Client: The target is a zinc finger CHC2-type domain-containing protein from Pseudomonadota: MMTNQRKAARYSNTQAARKQNLNADYIKQTLAPRDLYRHELPGAPLKKHGWNDGGLCPFHSDNKPGSFRVNLATGAYKCFACGAAGADVIAFAMALYGLQFVEALAKLADDWGLAW

My starting antibody Fv is: VH: EVQLLESGGGLVQPGGSLRLSCAASGFTLSIDDISWVRQAPGKGLEWVSSILARGGKTYYADSVKGRFTISRDNSKNTLYLQMNSLRAEDTAVYYCARLTVFSQSSPRRGAVWGQGTTVTVSS VL: QAVLTQPASLSASPGASASLTCTLRSGIDVEDYEIYWYQQKPGSPPQYLLRYFSDSIKQQGSGVPSRFSGSKDASANAGILLISGLQSEDEADYYCMIRLGLSYVFGGGTKLTVL

Co-folded model of the target and the binder:
């Protein structure tokens, strides 16, 4: 049986996790992947819906042409040369800047003027 | 208020060394791309070096590569430019700058330039 | 060949419009780049004005009047800074900049004179 103190602590942690998930959902709904990738991938053509040539891969130093792809519908990315991959723009920011999940949310909100 | 303040400029002989500092206030240097940009007397702007938020990677213009080193001290929120093997053509006002911006509604992410510090390399 | 080419000078009358060009080198397509614009007055550091990629992807600098705007002329491979309703305080040097890979490249600057 959980004590009243443990129950209150568990409720508090659950509330914090729900708030972080709502902030992540808000960021993914509000920050268009095209805006982020246009900024982070200078020179990438980014003209198609869905998967696009992302230009030079930001994750490996050899930067071979044609290996890096980004999805403008989902924010997903994949490099076929170095294996870097993620499902959305938050994962991209985490990987690109070496940030933990909450740090990436804060950075994206600050960079793009998003309420969170 | 976001501010950048350069210091450490001066007169130095060719072949000498000098270290510039750039103190940041109102934001944390480690989360932004920060650059040194110089302007020779009567000339245009020339990018010199950047340190990126992305794992602290550093990049240099060909004209200074191998002679200049950009670095930062996160505990002092300060950027440095170590300049070695100085030449007459390095004479310029050196600016510390956050050149790129993300969103107009992000008050801490606006572009910002310091006032500059003057380096004179006299032969 | 320079990566970014700007005319060295341009003159225009108060109240008129000035169109400042920033032409990218052949092989670098203006449609793929955000064009950044900076203003510099004598004795002062540069100041950020705006960036332009497209009408839907652009950003005005804080406190920059709406009479400053960006565009592109794809047929000329150029970014454009338009200043309408010219005022005497608009007399300055104007620089364009792009991110080329992980480097930054400035144009040579245009001196705008308001006669």
């Amino acid at each position: 049986m959980m004590t009243n103190q443990r129950k209150a602590a568990r409720y508090s942690n659950t509330q914090a996790a729900r708030k972080q998930n709502l902030n992540a959902d808000y960021i993914k709904q509000t920050l268009a992947p095209r805006d982020l990738y246009r900024h982070e991938l200078p020179g990438a053509p980014l003209k198609k819906h869905g998967w696009n040539d992302g230009g030079l891969c930001p994750f490996h130093s050899d930067n071979k042409p044609g290996s890096f792809r980004v999805n403008l519908a989902t924010g997903a990315y994949k490099c076929f040369a170095c294996g870097a991959a993620g499902a959305d723009v938050i994962a991209f920011a985490m990987a690109l800047y070496g940030l933990q999940f909450v740090e990436a949310l804060a950075k994206l909100a600050d960079d793009w003027g998003l309420a969170w | 208020e976001v501010q950048l303040l350069e210091s450490g400029g001066g007169l130095v002989q060719p072949g000498g060394s000098l270290r510039l500092s750039c103190a940041a206030s109102g934001f944390t240097l480690s989360i932004d791309d920060i650059s040194w940009v110089r302007q020779a007397p009567g000339k245009g702007l020339e990018w010199v070096s950047s340190i990126l938020a992305r794992g602290g990677k550093t990049y240099y213009a060909d004209s200074v590569k191998g002679r200049f080193t950009i670095s930062r001290d996160n505990s002092k929120n300060t950027l440095y430019l170590q300049m070695n093997s100085l030449r007459a053509e390095d004479t310029a006002v050196y600016y510390c700058a956050r050149l790129t911006v993300f969103s107009q509604s992000s008050p801490r992410r606006g572009a910002v330039w310091g006032q500059g510090t003057t380096v004179t390399v006299s032969s | 060949q320079a990566v970014l080419t700007q005319p060295a000078s341009l003159s225009a009358s108060p109240g008129a419009s000035a169109s400042l060009t920033c032409t990218l080198r052949s092989g670098i397509d203006v449609e793929d780049y955000e064009i950044y614009w900076y203003q510099q007055k004598p004795g002062s550091p540069p100041q950020y004005l705006l960036r332009y990629f497209s009408d839907s992807i652009k950003q005005q600098g804080s406190g920059v009047p709406s009479r400053f705007s960006g565009s592109k002329d794809a047929s000329a491979n150029a970014g454009i800074l338009l200043i309408s309703g010219l005022q005497s305080e608009d007399e300055a040097d104007y620089y364009c900049m792009i991110r080329l890979g992980l480097s930054y490249v400035f144009g040579g600057g245009t001196k705008l004179t308001v006669l």

Consultant: All structures and outcomes here are computed predictions, plausible but unverified by measurement.

Client: Numbering each chain sequentially, heavy-chain Phe102 in CDR-H3 rests against target His39, Asp111 and Trp112. Is the predicted effect of F102G on affinity positive, negative or null?

Consultant: Null. Glycine gives up most of that packing, but heavy-chain Val101 gains a backbone hydrogen bond to target His39, which may compensate.

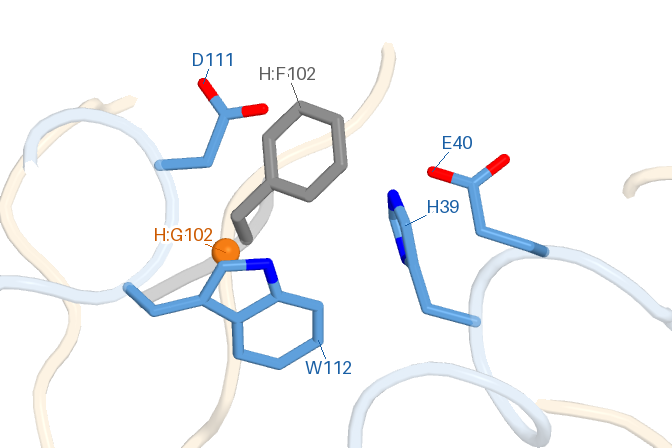
Heavy-chain F102G, with the old side chain gray, the new orange, and target His39, Asp111 and Trp112 blue. Here and below, any dashes link polar atoms that lie close in one sampled model; the text counts only contacts that most of the models share.

Client: Light-chain Glu34 in CDR-L1 grazes target Arg38 and His39. Does E34Y outperform the reference, still our starting design?

Consultant: No, it is predicted to underperform badly. No reliable pose emerges, so contacts cannot explain why.

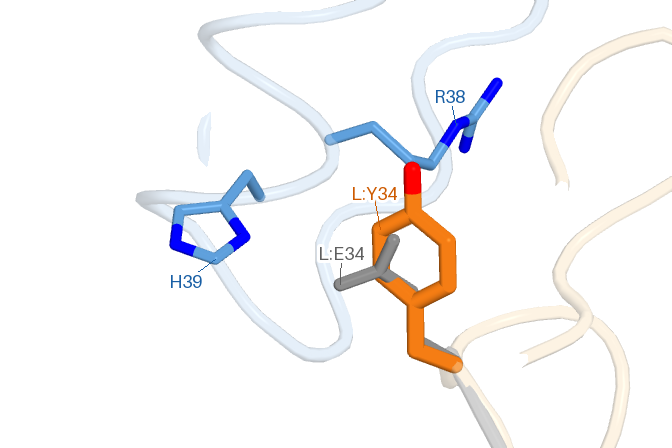
Light-chain E34Y, laid onto the earlier pose, beside target Arg38 and His39.

Client: Heavy-chain Ser103 and Ser106 hydrogen-bond to the target backbone at Asp111 and Asp110, respectively. I only have budget for improvements. Does S103K+S106K qualify?

Consultant: It doesn't; predicted binding is flat. The lysines form salt bridges with target Asp35 and Asp110, perhaps only repaying the lost hydrogen bonds.

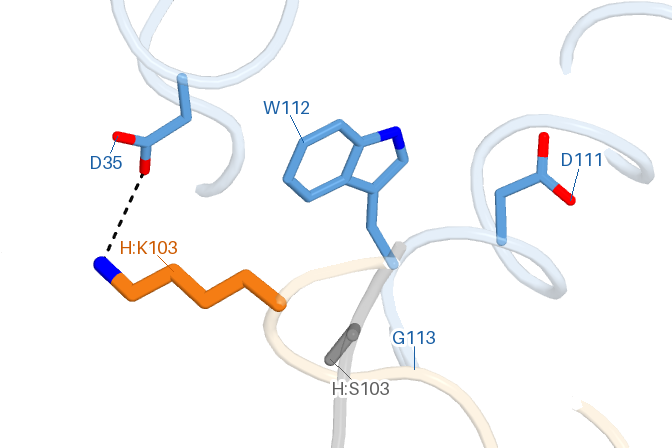
Heavy-chain S103K near target Asp35, Asp111 and Trp112.

Client: Light-chain Phe53 and Ile57 in CDR-L2 lean on target Arg38. Could F53Y+I57Y cost some grip?

Consultant: No, the modelled grip tightens greatly, and this mutant becomes the reference. Both tyrosines keep that contact, while Tyr57 also reaches target Asp35 and Trp112, so broader packing probably helps. Light-chain Asp32 gains a salt bridge to target Lys47.

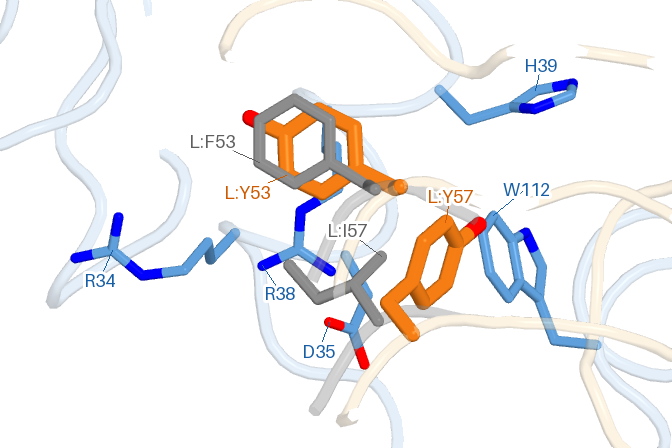
Light-chain F53Y+I57Y with target Asp35, Arg38 and Trp112.

Client: Heavy-chain Arg54 in CDR-H2 pairs with target Glu40 and touches Leu96 and Tyr97; light-chain Glu34 now hydrogen-bonds to target His39. Does R54A+E34H make a better binder?

Consultant: No, a worse one in prediction, with a different pose. The histidine meets target His39 and Trp112, but alanine loses the salt bridge and most packing. Either swap could be responsible.

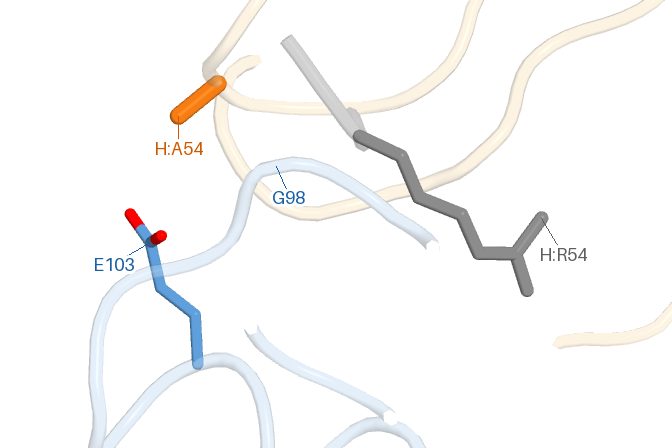
Heavy-chain R54A near target Gly98 and Glu103, with the old binder laid onto the new pose.

Client: Light-chain Tyr53 lies against target Arg38. Does reverting it, Y53F, tighten or loosen the modelled complex?

Consultant: Neither. Phenylalanine keeps the contact, though heavy-chain Ser103 loses a hydrogen bond. The hydroxyl seems dispensable, suggesting that I57Y drives the earlier gain. Tyr53 stays.

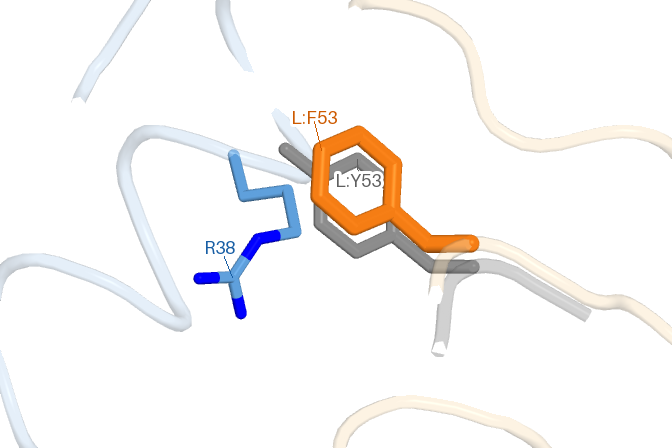
Light-chain Y53F beside target Arg38.

Client: Light-chain Glu34 bonds to target His39, and light-chain Tyr57 covers target Asp35, Arg38 and Trp112. Is the predicted effect of E34Y+Y57D positive, negative or null?

Consultant: Positive, giving a new reference. Asp57 forms a salt bridge with target Arg38, and Tyr34 packs against Arg38 and His39, apparently outweighing lost bridges to target Glu40 and Lys47. Since E34Y alone fares badly in the starting design, its value probably depends on its neighbours.

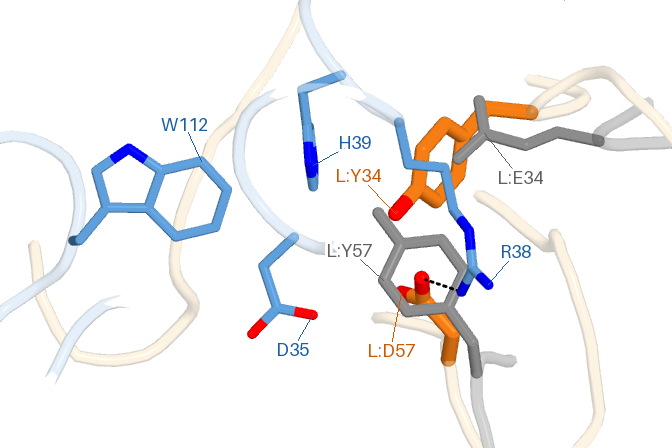
Light-chain E34Y+Y57D with target Arg38 and His39.

Client: Heavy-chain Ile31 in CDR-H1 hydrogen-bonds through its backbone to target Lys107. Does I31L outperform the reference?

Consultant: No, predicted performance is on par. Leucine adds contact with target Leu99 and keeps the bond, which presumably needs no particular side chain.

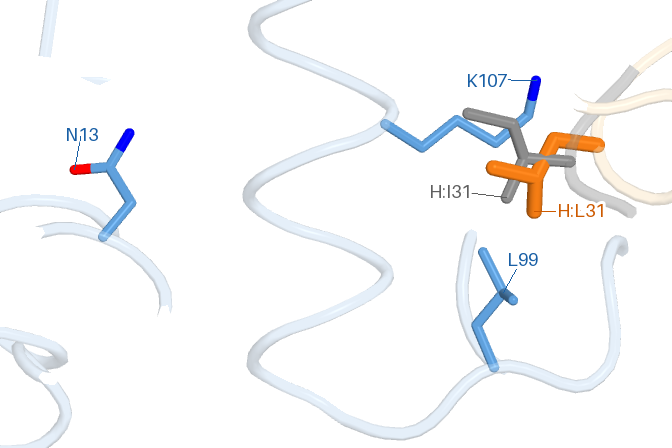
Heavy-chain I31L near target Leu99 and Lys107.

Client: Heavy-chain Phe102 still contacts target His39, Asp111 and Trp112, and light-chain Tyr53 touches target Arg38. Does F102M+Y53R qualify for my budget?

Consultant: It doesn't; predicted binding goes down. Methionine keeps the same partners, but the new arginine puts positive charge beside target Arg38, making repulsion the likelier cause.

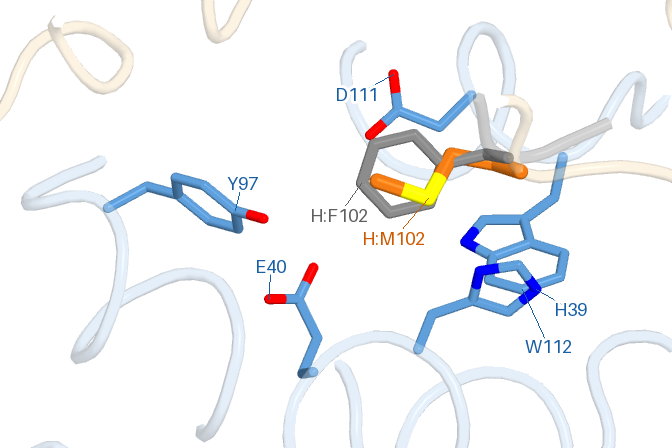
Heavy-chain F102M among target His39, Asp111 and Trp112.

Client: Heavy-chain Ser106 bonds to target Asp110's backbone. Could S106F+Y53R, with that same light-chain swap, cost some grip?

Consultant: Yes, the computed grip loosens. Phenylalanine trades the hydrogen bond for contact with target Gly113, and the arginine again faces target Arg38. Repulsion is the shared suspect, though neither mutant isolates it.

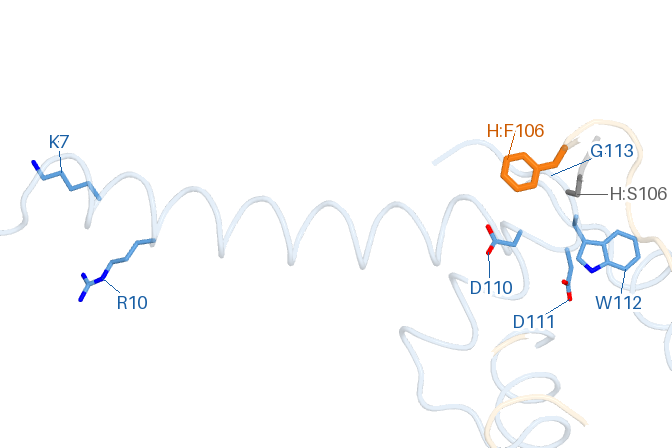
Heavy-chain S106F near target Asp110 and Gly113.

Client: Heavy-chain Tyr59 in CDR-H2 has no lasting contact with the target. Does Y59V make a better binder?

Consultant: Yes, it is predicted to, and it becomes the reference. Valine has no consistent contact either, but the pose shifts. Heavy-chain Arg54 regains target Glu40 and Leu96, while light-chain Tyr34 leaves target His39. The benefit looks indirect.

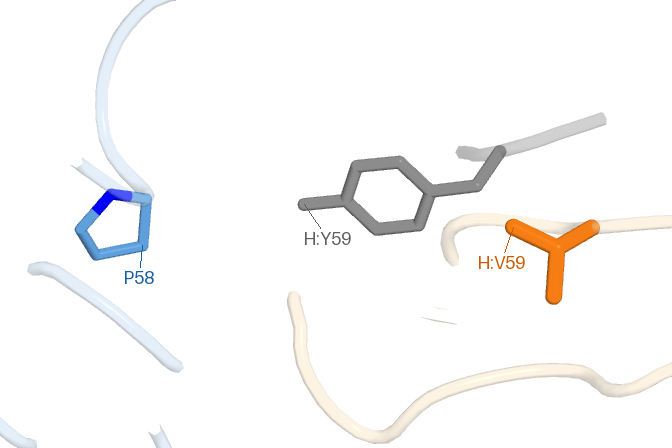
Heavy-chain Y59V with target Pro58.

Client: Heavy-chain Ile31 now also touches target Tyr11, and heavy-chain Phe102 keeps its partners. Does I31K+F102N tighten or loosen the modelled complex?

Consultant: It loosens it. Lysine loses target Tyr11; asparagine bonds to target Asp111's backbone but leaves His39 and Trp112. Light-chain Asp57 also loses target Arg34. Given the earlier tolerance of glycine, removing the ring may not explain this alone.

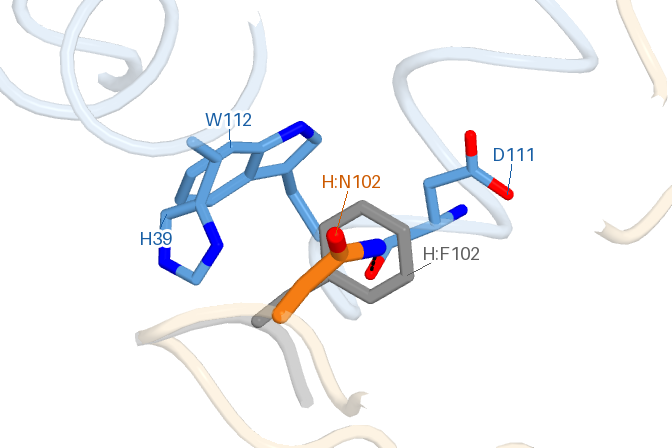
Heavy-chain F102N beside target His39, Asp111 and Trp112.

Client: Heavy-chain Gly55 brushes target Tyr97; light-chain Arg99 in CDR-L3 bonds to target His39's backbone and touches Pro42. Is the predicted effect of G55M+R99N positive, negative or null?

Consultant: Strongly negative. Methionine only skims target Leu96, and asparagine keeps Pro42 but loses the hydrogen bond. The pose shifts, separating heavy-chain Arg54 from target Glu40. Those lost polar links probably matter.

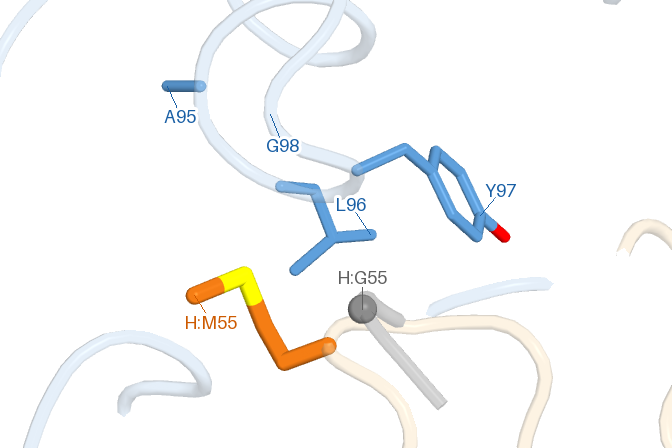
Heavy-chain G55M near target Leu96 and Tyr97.

Client: Light-chain Tyr33 sits on target Pro42 and Gly43, while light-chain Asp57 bridges target Arg34 and Arg38. Does Y33L+D57S outperform the reference?

Consultant: No, predicted binding is far weaker. Leucine scarcely reaches target Gly43, and serine offers just a hydrogen bond to Arg38. Losing both loop packing and charge pairing plausibly explains the drop.

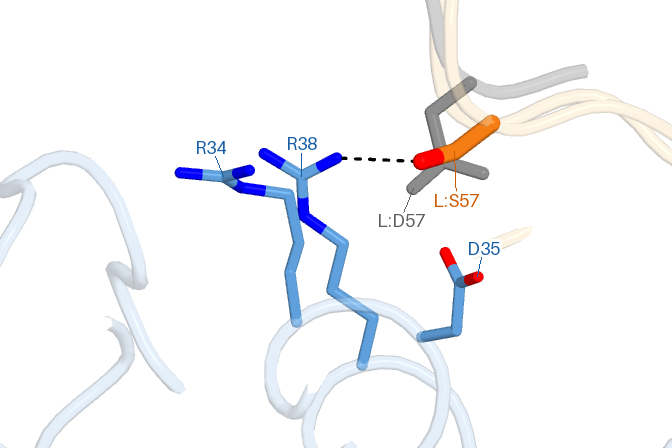
Light-chain D57S with target Arg34, Asp35 and Arg38.

Client: Heavy-chain Gln104 grazes target Trp112 and Gly113, and light-chain Tyr53 rests on target Arg38. Does Q104Y+Y53A qualify for funding?

Consultant: It doesn't; predicted binding falls sharply. The new tyrosine adds packing and hydrogen bonds around target Asp35, and alanine still touches Arg38, but light-chain contacts with target Arg34 and Lys47 diminish. The missing ring may provide support, or the added one may unsettle the fit.

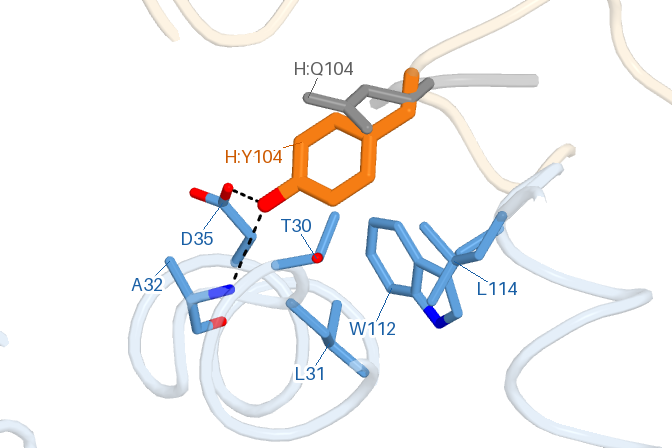
Heavy-chain Q104Y among target Leu31, Asp35 and Trp112.

Client: Heavy-chain Phe102 meets target His39, Asp111 and Trp112, whereas heavy-chain Arg108 has no stable partner. Could F102I+R108H cost some grip?

Consultant: No, the expected grip stays about as before. Isoleucine keeps those contacts and histidine hardly reaches target Asp110, so another hydrophobic side chain seems adequate at 102.

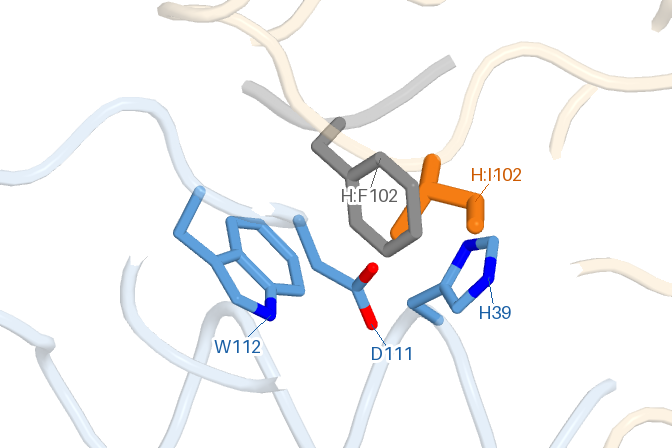
Heavy-chain F102I against target His39, Asp111 and Trp112.

Client: Which design is best overall?

Consultant: The one carrying heavy-chain Y59V and light-chain E34Y+F53Y+I57D, predicted to bind far better than the start: VH: EVQLLESGGGLVQPGGSLRLSCAASGFTLSIDDISWVRQAPGKGLEWVSSILARGGKTVYADSVKGRFTISRDNSKNTLYLQMNSLRAEDTAVYYCARLTVFSQSSPRRGAVWGQGTTVTVSS VL: QAVLTQPASLSASPGASASLTCTLRSGIDVEDYYIYWYQQKPGSPPQYLLRYYSDSDKQQGSGVPSRFSGSKDASANAGILLISGLQSEDEADYYCMIRLGLSYVFGGGTKLTVL

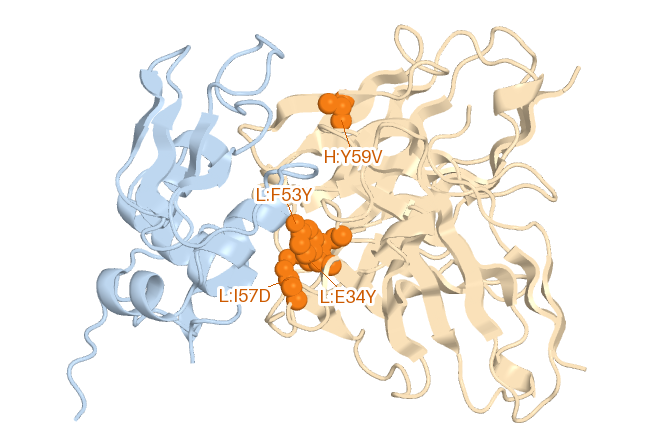
The final complex, target pale blue and binder pale orange, with side chains that differ from the start as orange spheres.

Client: What does this target want from a binder?

Consultant: The predictions favor surrounding target Arg38 with light-chain aromatics at 34 and 53 and aspartate at 57, which also pairs with target Arg34. Tyr34 is favored only in designs that also have Asp57.

They also favor keeping light-chain Tyr33 and Arg99 against the target's Pro42 loop, and heavy-chain Arg54 on target Glu40, although that evidence comes from paired swaps. Heavy-chain Arg109 and light-chain Asp32 supply further salt bridges but are untested. Heavy-chain 102 tolerates isoleucine and, in the starting design, even glycine, while valine at heavy-chain 59 seems to help through the pose.

Avoid positive charge facing target Arg38, and be wary of trading established rings or salt bridges for extra contacts elsewhere.